Side-chain swaps in a nanobody against a HEAT repeat domain-containing protein

The target was a HEAT repeat domain-containing protein: MHWSLSERNNMDRPERSEFDSVDPAPPSENKDIVSLRTSLCNEKERMFLRMRALFSLRNIGGKEAVDALAAAFESDSALLKHEIAYVMGQMQDSSAVPHLIDRLADMNEDVMVRHEAAEALGAIGDRVAMATLEEYVNDESVVVAESCEVAIDLLDYVSSKRLDYSQ

The starting nanobody, numbered sequentially rather than by an antibody scheme: QVQLQESGGGLVQAGGSLRLSCAASGFTVSTYYMGWYRQAPGKEREFVAWIFRSGATNYADSVKGRFTISRDNAKNTVYLQMNSLKPEDTAVYYCARDNWPSVTGDLYWGQGTQVTVSS

Co-folded model of the target and the binder:
């Protein structure tokens, strides 16, 4: 484990909804993470094919897939970056937490990416993100501020529910 | 080619301060997540602080408010300012680089610098 702060939280994760969403693109049939990262990071590739790589990486899971997804946070496409943060929240893998903290905290990043990073931090449920979420809960962007507020409340809710179980 | 060289460790009395330096070569510190870990005798290596590419920072609960990570991009150096030191801060302190985005999942470690806090 390369980022050890988050290892303790896998039992306290937020519950997933019973309702599935329809993905914007079907996952690529290619399961090679290196090849998927190349496709995802290719600014000249058709967006549909970049998203197919994105959803294949989500489905593969694990730290290697998370790091491949995070490499595309260098993209010029706010749409793609938003979707990367969104699927990192779905994956609930704490290895995404450093990448999402960095996106939320980058004041030069598109607010749609920053707000989704905040929501993903809440969805992952790793309380190591609490200090960063609190730093941006009064962000000038309303959508970022509200996303941080919701994420903080979700982290607190999950902790409270665990304590109730102990009773 | 990649090298991390820590310095600034030593013996200090409780309540004192030290500033650790991590001079990097073979890469640019601002393009990677950089951090500090520490290892006390008989214990596992533990996270202390990170500085991200954006400049944002994150700290272990045990050091919040007392330690500050920073970087000087012109000197390609990362610092750890340690104030209000306690005997439990005694450890070997390691500079670390997350090898992402170059490769997945690994930390690159410096050789470490000893910090000893006497009561």
């Amino acid at each position: 484990m390369h980022w050890s702060l988050s290892e303790r939280n896998n039992m306290d994760r937020p519950e997933r909804s019973e309702f599935d969403s329809v993905d914007p693109a079907p996952p690529s049939e290619n399961k090679d993470i290196v090849s998927l990262r190349t496709s995802l990071c290719n600014e000249k590739e058709r967006m549909f094919l970049r998203m197919r790589a994105l959803f294949s990486l989500r489905n593969i899971g694990g730290k290697e897939a998370v790091d491949a997804l995070a490499a595309a946070f260098e993209s010029d496409s706010a749409l793609l970056k938003h979707e990367i943060a969104y699927v990192m929240g779905q994956m609930q893998d704490s290895s995404a937490v450093p990448h999402l903290i960095d996106r939320l905290a980058d004041m030069n990043e598109d607010v749609m990416v920053r707000h989704e990073a905040a929501e993903a931090l809440g969805a992952i449920g790793d309380r190591v993100a609490m200090a960063t979420l609190e730093e941006y809960v009064n962000d000038e962007s309303v959508v970022v501020a509200e996303s941080c507020e919701v994420a903080i409340d979700l982290l607190d809710y999950v902790s409270s529910k665990r304590l109730d179980y102990s009773q | 080619q990649v090298q991390l060289q820590e310095s600034g460790g030593g013996l200090v009395q409780a309540g004192g301060s030290l500033r650790l330096s991590c001079a990097a070569s073979g890469f640019t510190v601002s393009t990677y997540y950089m951090g500090w870990y520490r290892q006390a005798p008989g214990k596992e290596r533990e996270f202390v602080a990170w500085i991200f590419r954006s400049g944002a920072t994150n700290y272990a609960d045990s050091v919040k408010g007392r330690f500050t990570i920073s970087r000087d991009n012109a000197k390609n150096t990362v610092y750890l300012q340690m104030n209000s030191l306690k005997p439990e801060d005694t450890a070997v302190y390691y500079c670390a680089r997350d090898n992402w985005p170059s490769v997945t999942g690994d930390l690159y470690w410096g050789q470490g610098t000893q910090v000893t806090v006497s009561s």

Every structure and every effect on binding described here was predicted by computer, not measured.

The first trial made three swaps in the nanobody, Y33F/F52L/L107E. Tyr33 in CDR1 lay against the target's Pro98, His99 and Asp102 and hydrogen-bonded to His99. Phe52 in CDR2 rested on target Pro98, Ile101 and Asp102, while Leu107 in CDR3 only grazed target His2. Once these swaps were introduced, the predicted interaction strengthened, making this the best design so far. Phe33 and Leu52 kept the same neighbours, minus the hydrogen bond, and Glu107 had no consistent partner. The nanobody shifted, and its Trp50 reached target Met1. This trial alone could not say which swap helped.

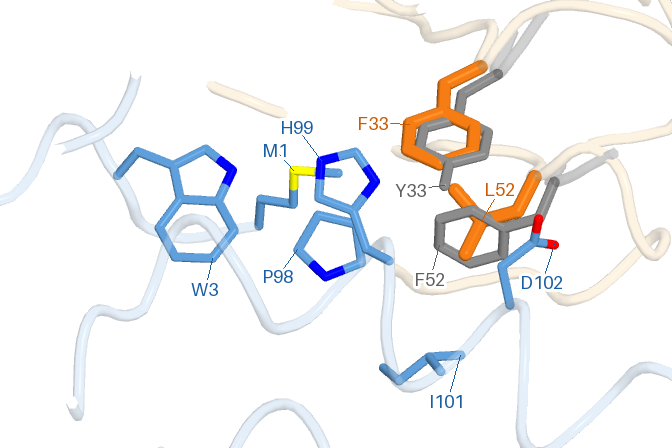
Y33F and F52L beside target Pro98, His99, Ile101 and Asp102, with old side chains in gray, new ones in orange and target residues in blue. Only one of the repeated predictions is pictured each time, with dashes for its possible hydrogen bonds; the discussion ignores those that don't recur across predictions.

Next came N58V in CDR2, where Asn58 had hydrogen-bonded to the backbone of target Val128. Relative to the best design so far, predicted binding improved, and the swap was kept. Val58 settled against Val128, and the nanobody's Asp98 gained a salt bridge to target Lys63. A nonpolar side chain may suit this greasy spot better than an amide, which must shed water to bind.

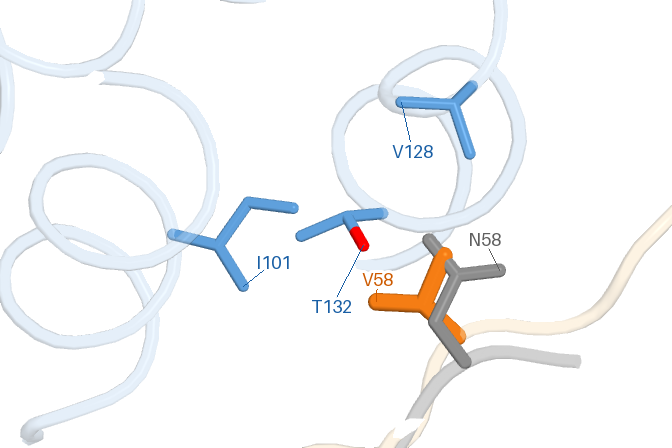
N58V near target Ile101, Val128 and Thr132.

L52F put phenylalanine back where Leu52 touched target Pro98, Ile101 and Asp102. It gave a far worse predicted binder, so leucine stayed. The nanobody could not be placed reliably, leaving no contacts to interpret. Perhaps the smaller, more flexible leucine fitted this patch more easily than a rigid ring.

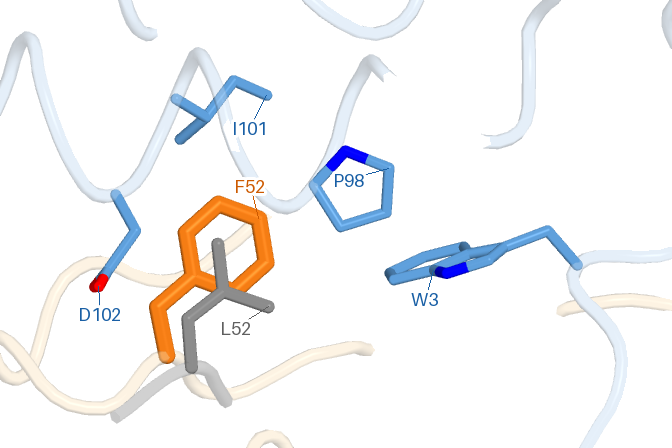
L52F with target Pro98, Ile101 and Asp102.

F33Y returned a hydroxyl to the nanobody's Phe33, which by now leaned on target Pro98 and His99. With this swap in place, the modelled interaction grew stronger, and the variant became the best design so far. Tyr33 regained the hydrogen bond to His99 and the contact with target Asp102. The nanobody's Ser54 and Trp100 picked up target Ala105 and Ala71, respectively, although its Asp98 lost the salt bridge. The hydroxyl probably helped by adding a polar anchor to a ring that already fitted.

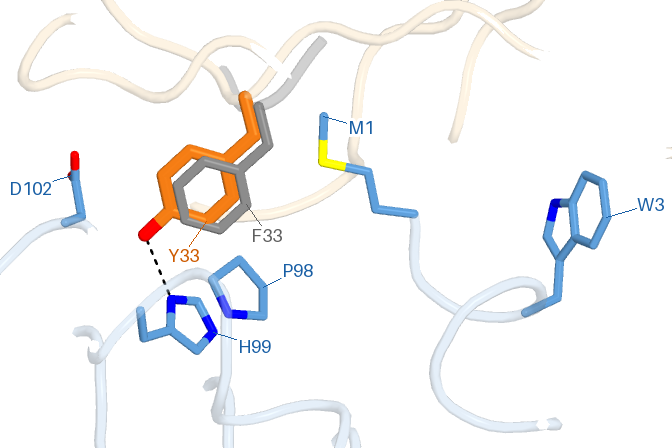
F33Y beside target Pro98, His99 and Asp102.

Y33S/R53Y/E107Y changed all three binding loops. It replaced that tyrosine, along with Arg53, which formed a salt bridge with target Glu74 and a backbone hydrogen bond to target Asp102, and Glu107, which brushed target Met1 and His2. Against the best design so far, computed binding deteriorated sharply. No trustworthy bound arrangement emerged. Losing both the ring and the salt bridge was a plausible cause, but the swaps could not be judged separately.

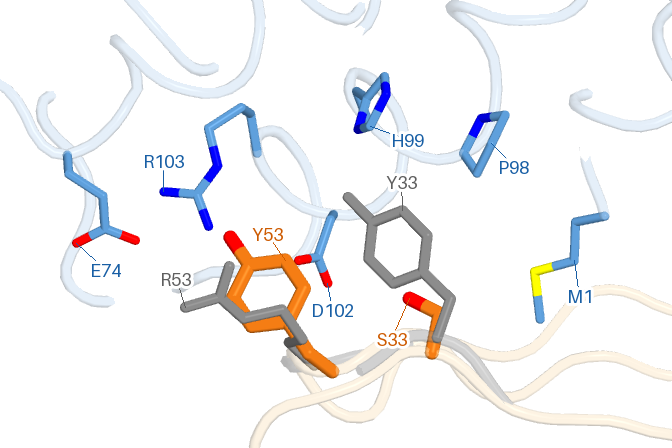
R53Y and Y33S, laid onto the earlier design's pose, with target Glu74, Pro98, His99 and Asp102.

D98G removed the side chain of Asp98 in CDR3, which lay against target Met1 and hydrogen-bonded to its backbone. The result was a worse binder in the prediction, and it was set aside. Gly98 made no lasting contact with the target. The swap likely cost a hold on the start of the target chain, and glycine may also have loosened the loop.

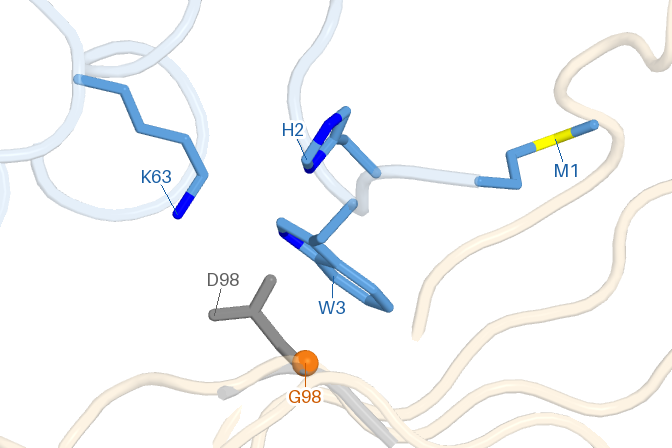
D98G near target Met1, His2, Trp3 and Lys63.

Y33T put a short, branched side chain in place of the nanobody ring that covered target Pro98, His99 and Asp102. Once it was introduced, the predicted interaction weakened greatly. Thr33 touched target Trp3 instead, and the nanobody moved. Its framework found new contacts, but its Arg53 lost the backbone bond to Asp102 and its Ser54 left target Ala105. A hydroxyl alone seemed insufficient without a ring to carry it out to His99.

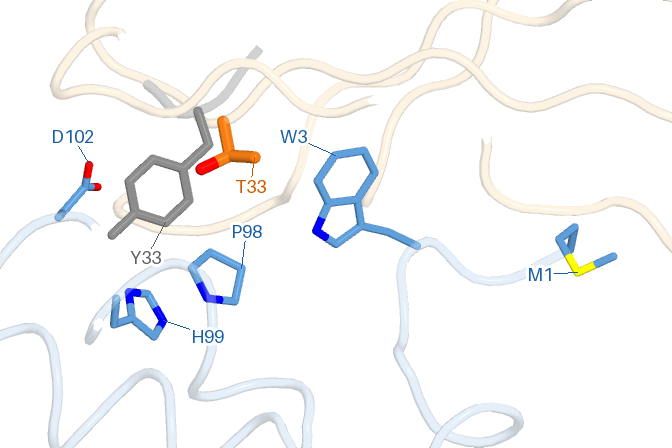
Y33T with target Trp3, Pro98, His99 and Asp102.

W100S replaced the CDR3 tryptophan that spanned target Asp67, Ala70, Ala71 and His99 and hydrogen-bonded to the backbone of Asp67. Compared with the best design so far, modelled binding deteriorated. Ser100 found no regular partner, the nanobody shifted, and its Tyr37 came away from target Met1. Alanines leave room on a helix surface for a broad ring, and serine was presumably too small to fill it.

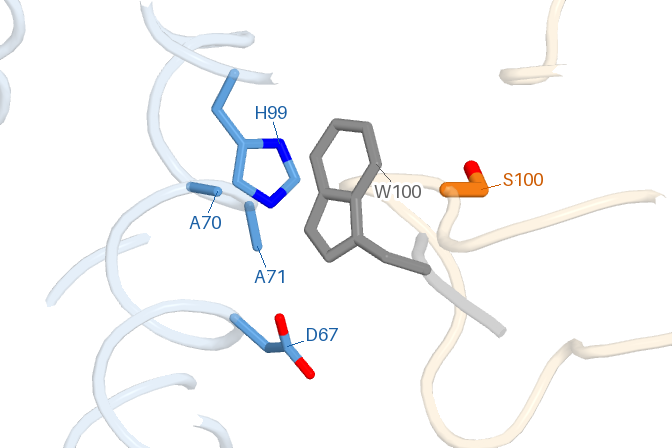
W100S beside target Asp67, Ala70, Ala71 and His99.

E107K reversed the charge of the nanobody's Glu107, which only skimmed target Met1 and His2. There was essentially no change in predicted binding, and glutamate was retained. Lys107 skimmed the same residues, suggesting that this position was too peripheral for the sign of its charge to matter.

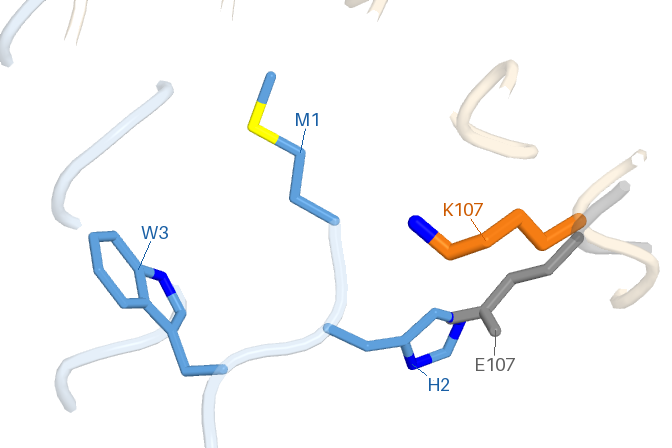
E107K near target Met1, His2 and Trp3.

Y33I/R53N/W100H exchanged the nanobody's tyrosine on target Pro98, His99 and Asp102, its arginine paired with target Glu74, and its tryptophan over target Asp67, Ala70 and Ala71. With all three introduced, the computed interaction became much weaker. In a shifted pose, Ile33 kept only Pro98, Asn53 hardly reached Asp102, and His100 lay against target Lys63. The combined loss of aromatic surface and polar bonds probably explained the drop, though no single swap could be blamed.

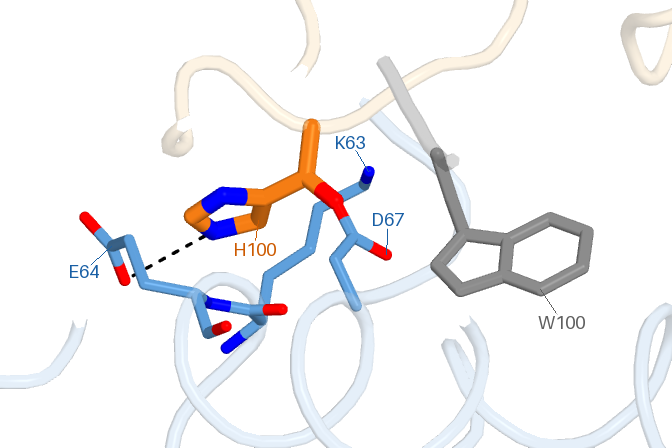
W100H, with the old binder laid onto the new pose, near target Lys63, Glu64 and Asp67.

D98Q placed a longer, neutral amide where the nanobody's Asp98 held target Met1. Relative to the best design so far, predicted binding declined. Gln98 made only glancing contact with Met1, and the nanobody's Tyr33 slipped off target Pro98. Together with the glycine result, this suggested that the backbone hydrogen bond depended on aspartate's length, its charge or both.

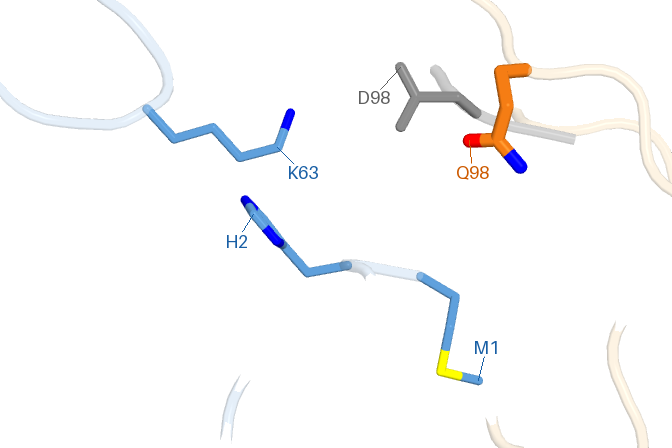
D98Q with target Met1, His2 and Lys63.

Y33R brought a positive charge to the CDR1 site where tyrosine met target Pro98, His99 and Asp102. It produced a much poorer predicted binder. Arg33 touched only Pro98 and formed no salt bridge with Asp102, while the nanobody's Arg53 lost its backbone bond to that aspartate. A flexible, charged chain apparently could not stand in for a flat ring, even with an acid nearby.

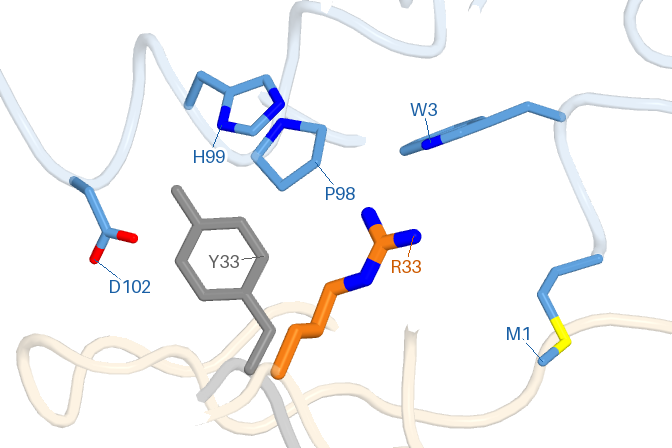
Y33R beside target Pro98, His99 and Asp102.

R53K/W100T/V103G altered the nanobody's arginine at target Glu74, its tryptophan across the helix bearing target Asp67, and its Val103, which lightly touched target Arg37. Once these were in place, the modelled interaction weakened. Lys53 preserved both the salt bridge and the backbone bond, Gly103 still grazed Arg37, and the nanobody's Ser102 gained a backbone hydrogen bond to Arg37. Thr100 touched only Asp67. The missing tryptophan was the likeliest cause, in line with W100S, but this trial did not isolate it.

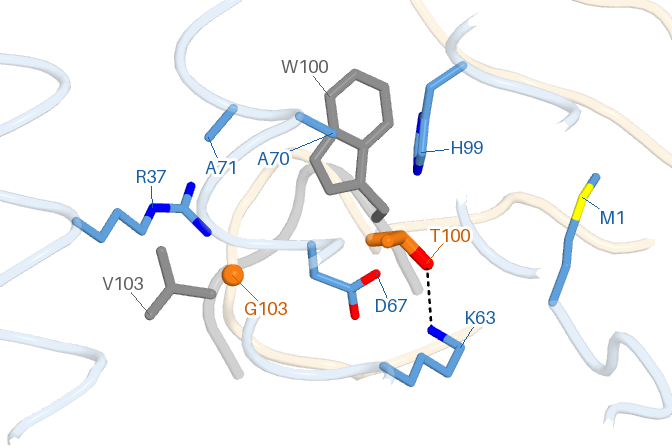
W100T and V103G near target Arg37, Asp67, Ala70, Ala71 and His99.

R53Y, on its own this time, replaced the CDR2 arginine that bonded to target Glu74 and Asp102. Set against the best design so far, predicted binding deteriorated steeply. Tyr53 scarcely met Asp102, both bonds were gone, and the nanobody's Ser54 lost target Ala105. New contacts from CDR3 to target Lys63 and His2 did not compensate. This acidic patch probably called for a positive charge.

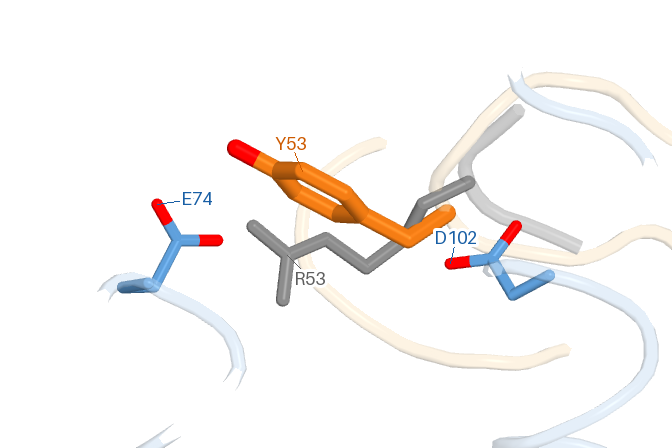
R53Y with target Glu74 and Asp102.

W50V shrank Trp50 in CDR2, which rested against target Met1 and Pro98. The prediction was a far worse binder. Val50 had no stable contact, and the nanobody repositioned. Its Trp100 reached target Val97 and Pro98, while its Tyr33 lost target His99 and Asp102. The bulk of Trp50 may have held the neighbouring side chains in register.

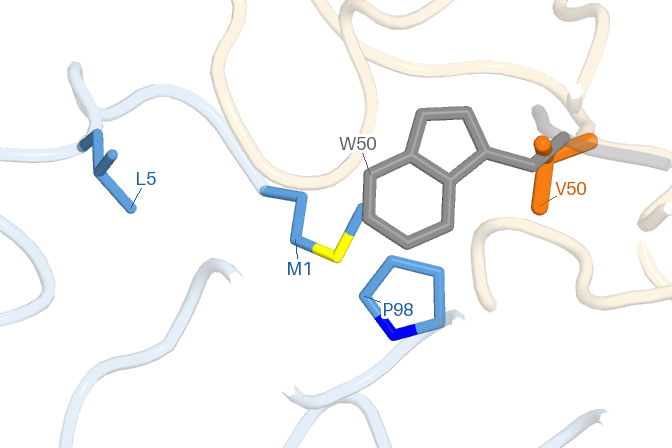
W50V near target Met1, Leu5 and Pro98.

The best design overall came from the fourth trial. It carried F52L/N58V/L107E, with Tyr33 restored, and was predicted to bind far better than the start, with a confidently modelled interface.

Its sequence was: QVQLQESGGGLVQAGGSLRLSCAASGFTVSTYYMGWYRQAPGKEREFVAWILRSGATVYADSVKGRFTISRDNAKNTVYLQMNSLKPEDTAVYYCARDNWPSVTGDEYWGQGTQVTVSS

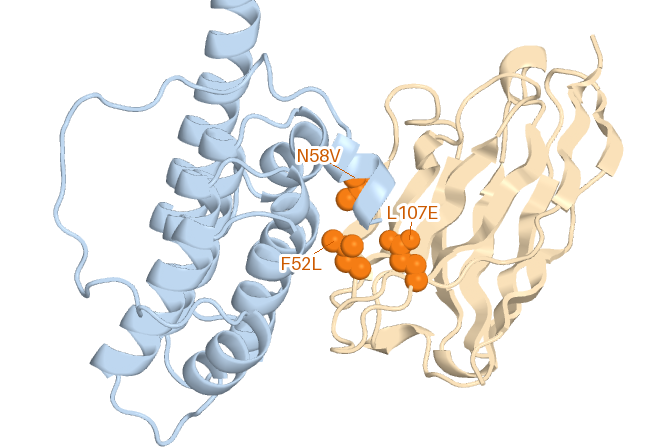
The final complex, with the target in pale blue, the nanobody in pale orange and the side chains changed by F52L/N58V/L107E as orange spheres.

For this target, the predictions favored a binder that covered the helix bearing Pro98, His99, Ile101 and Asp102. On the nanobody, that meant tyrosine at 33, supplying both a ring and a hydrogen bond, and tryptophan at 50, bridging target Met1 and Pro98. It also meant modest nonpolar side chains at 52 and 58, where leucine and valine both touched target Ile101 in the final model. Around this core, the predictions favored a positive residue at 53 for target Glu74, aspartate at 98 for the backbone of target Met1, and tryptophan at 100 across target Asp67, Ala70 and Ala71.

The largest predicted losses from single swaps came with threonine or arginine at nanobody position 33, valine at 50, phenylalanine at 52 and tyrosine at 53. Replacing Asp98 or shrinking Trp100 also lowered predicted binding, though less severely, while position 107 tolerated either charge.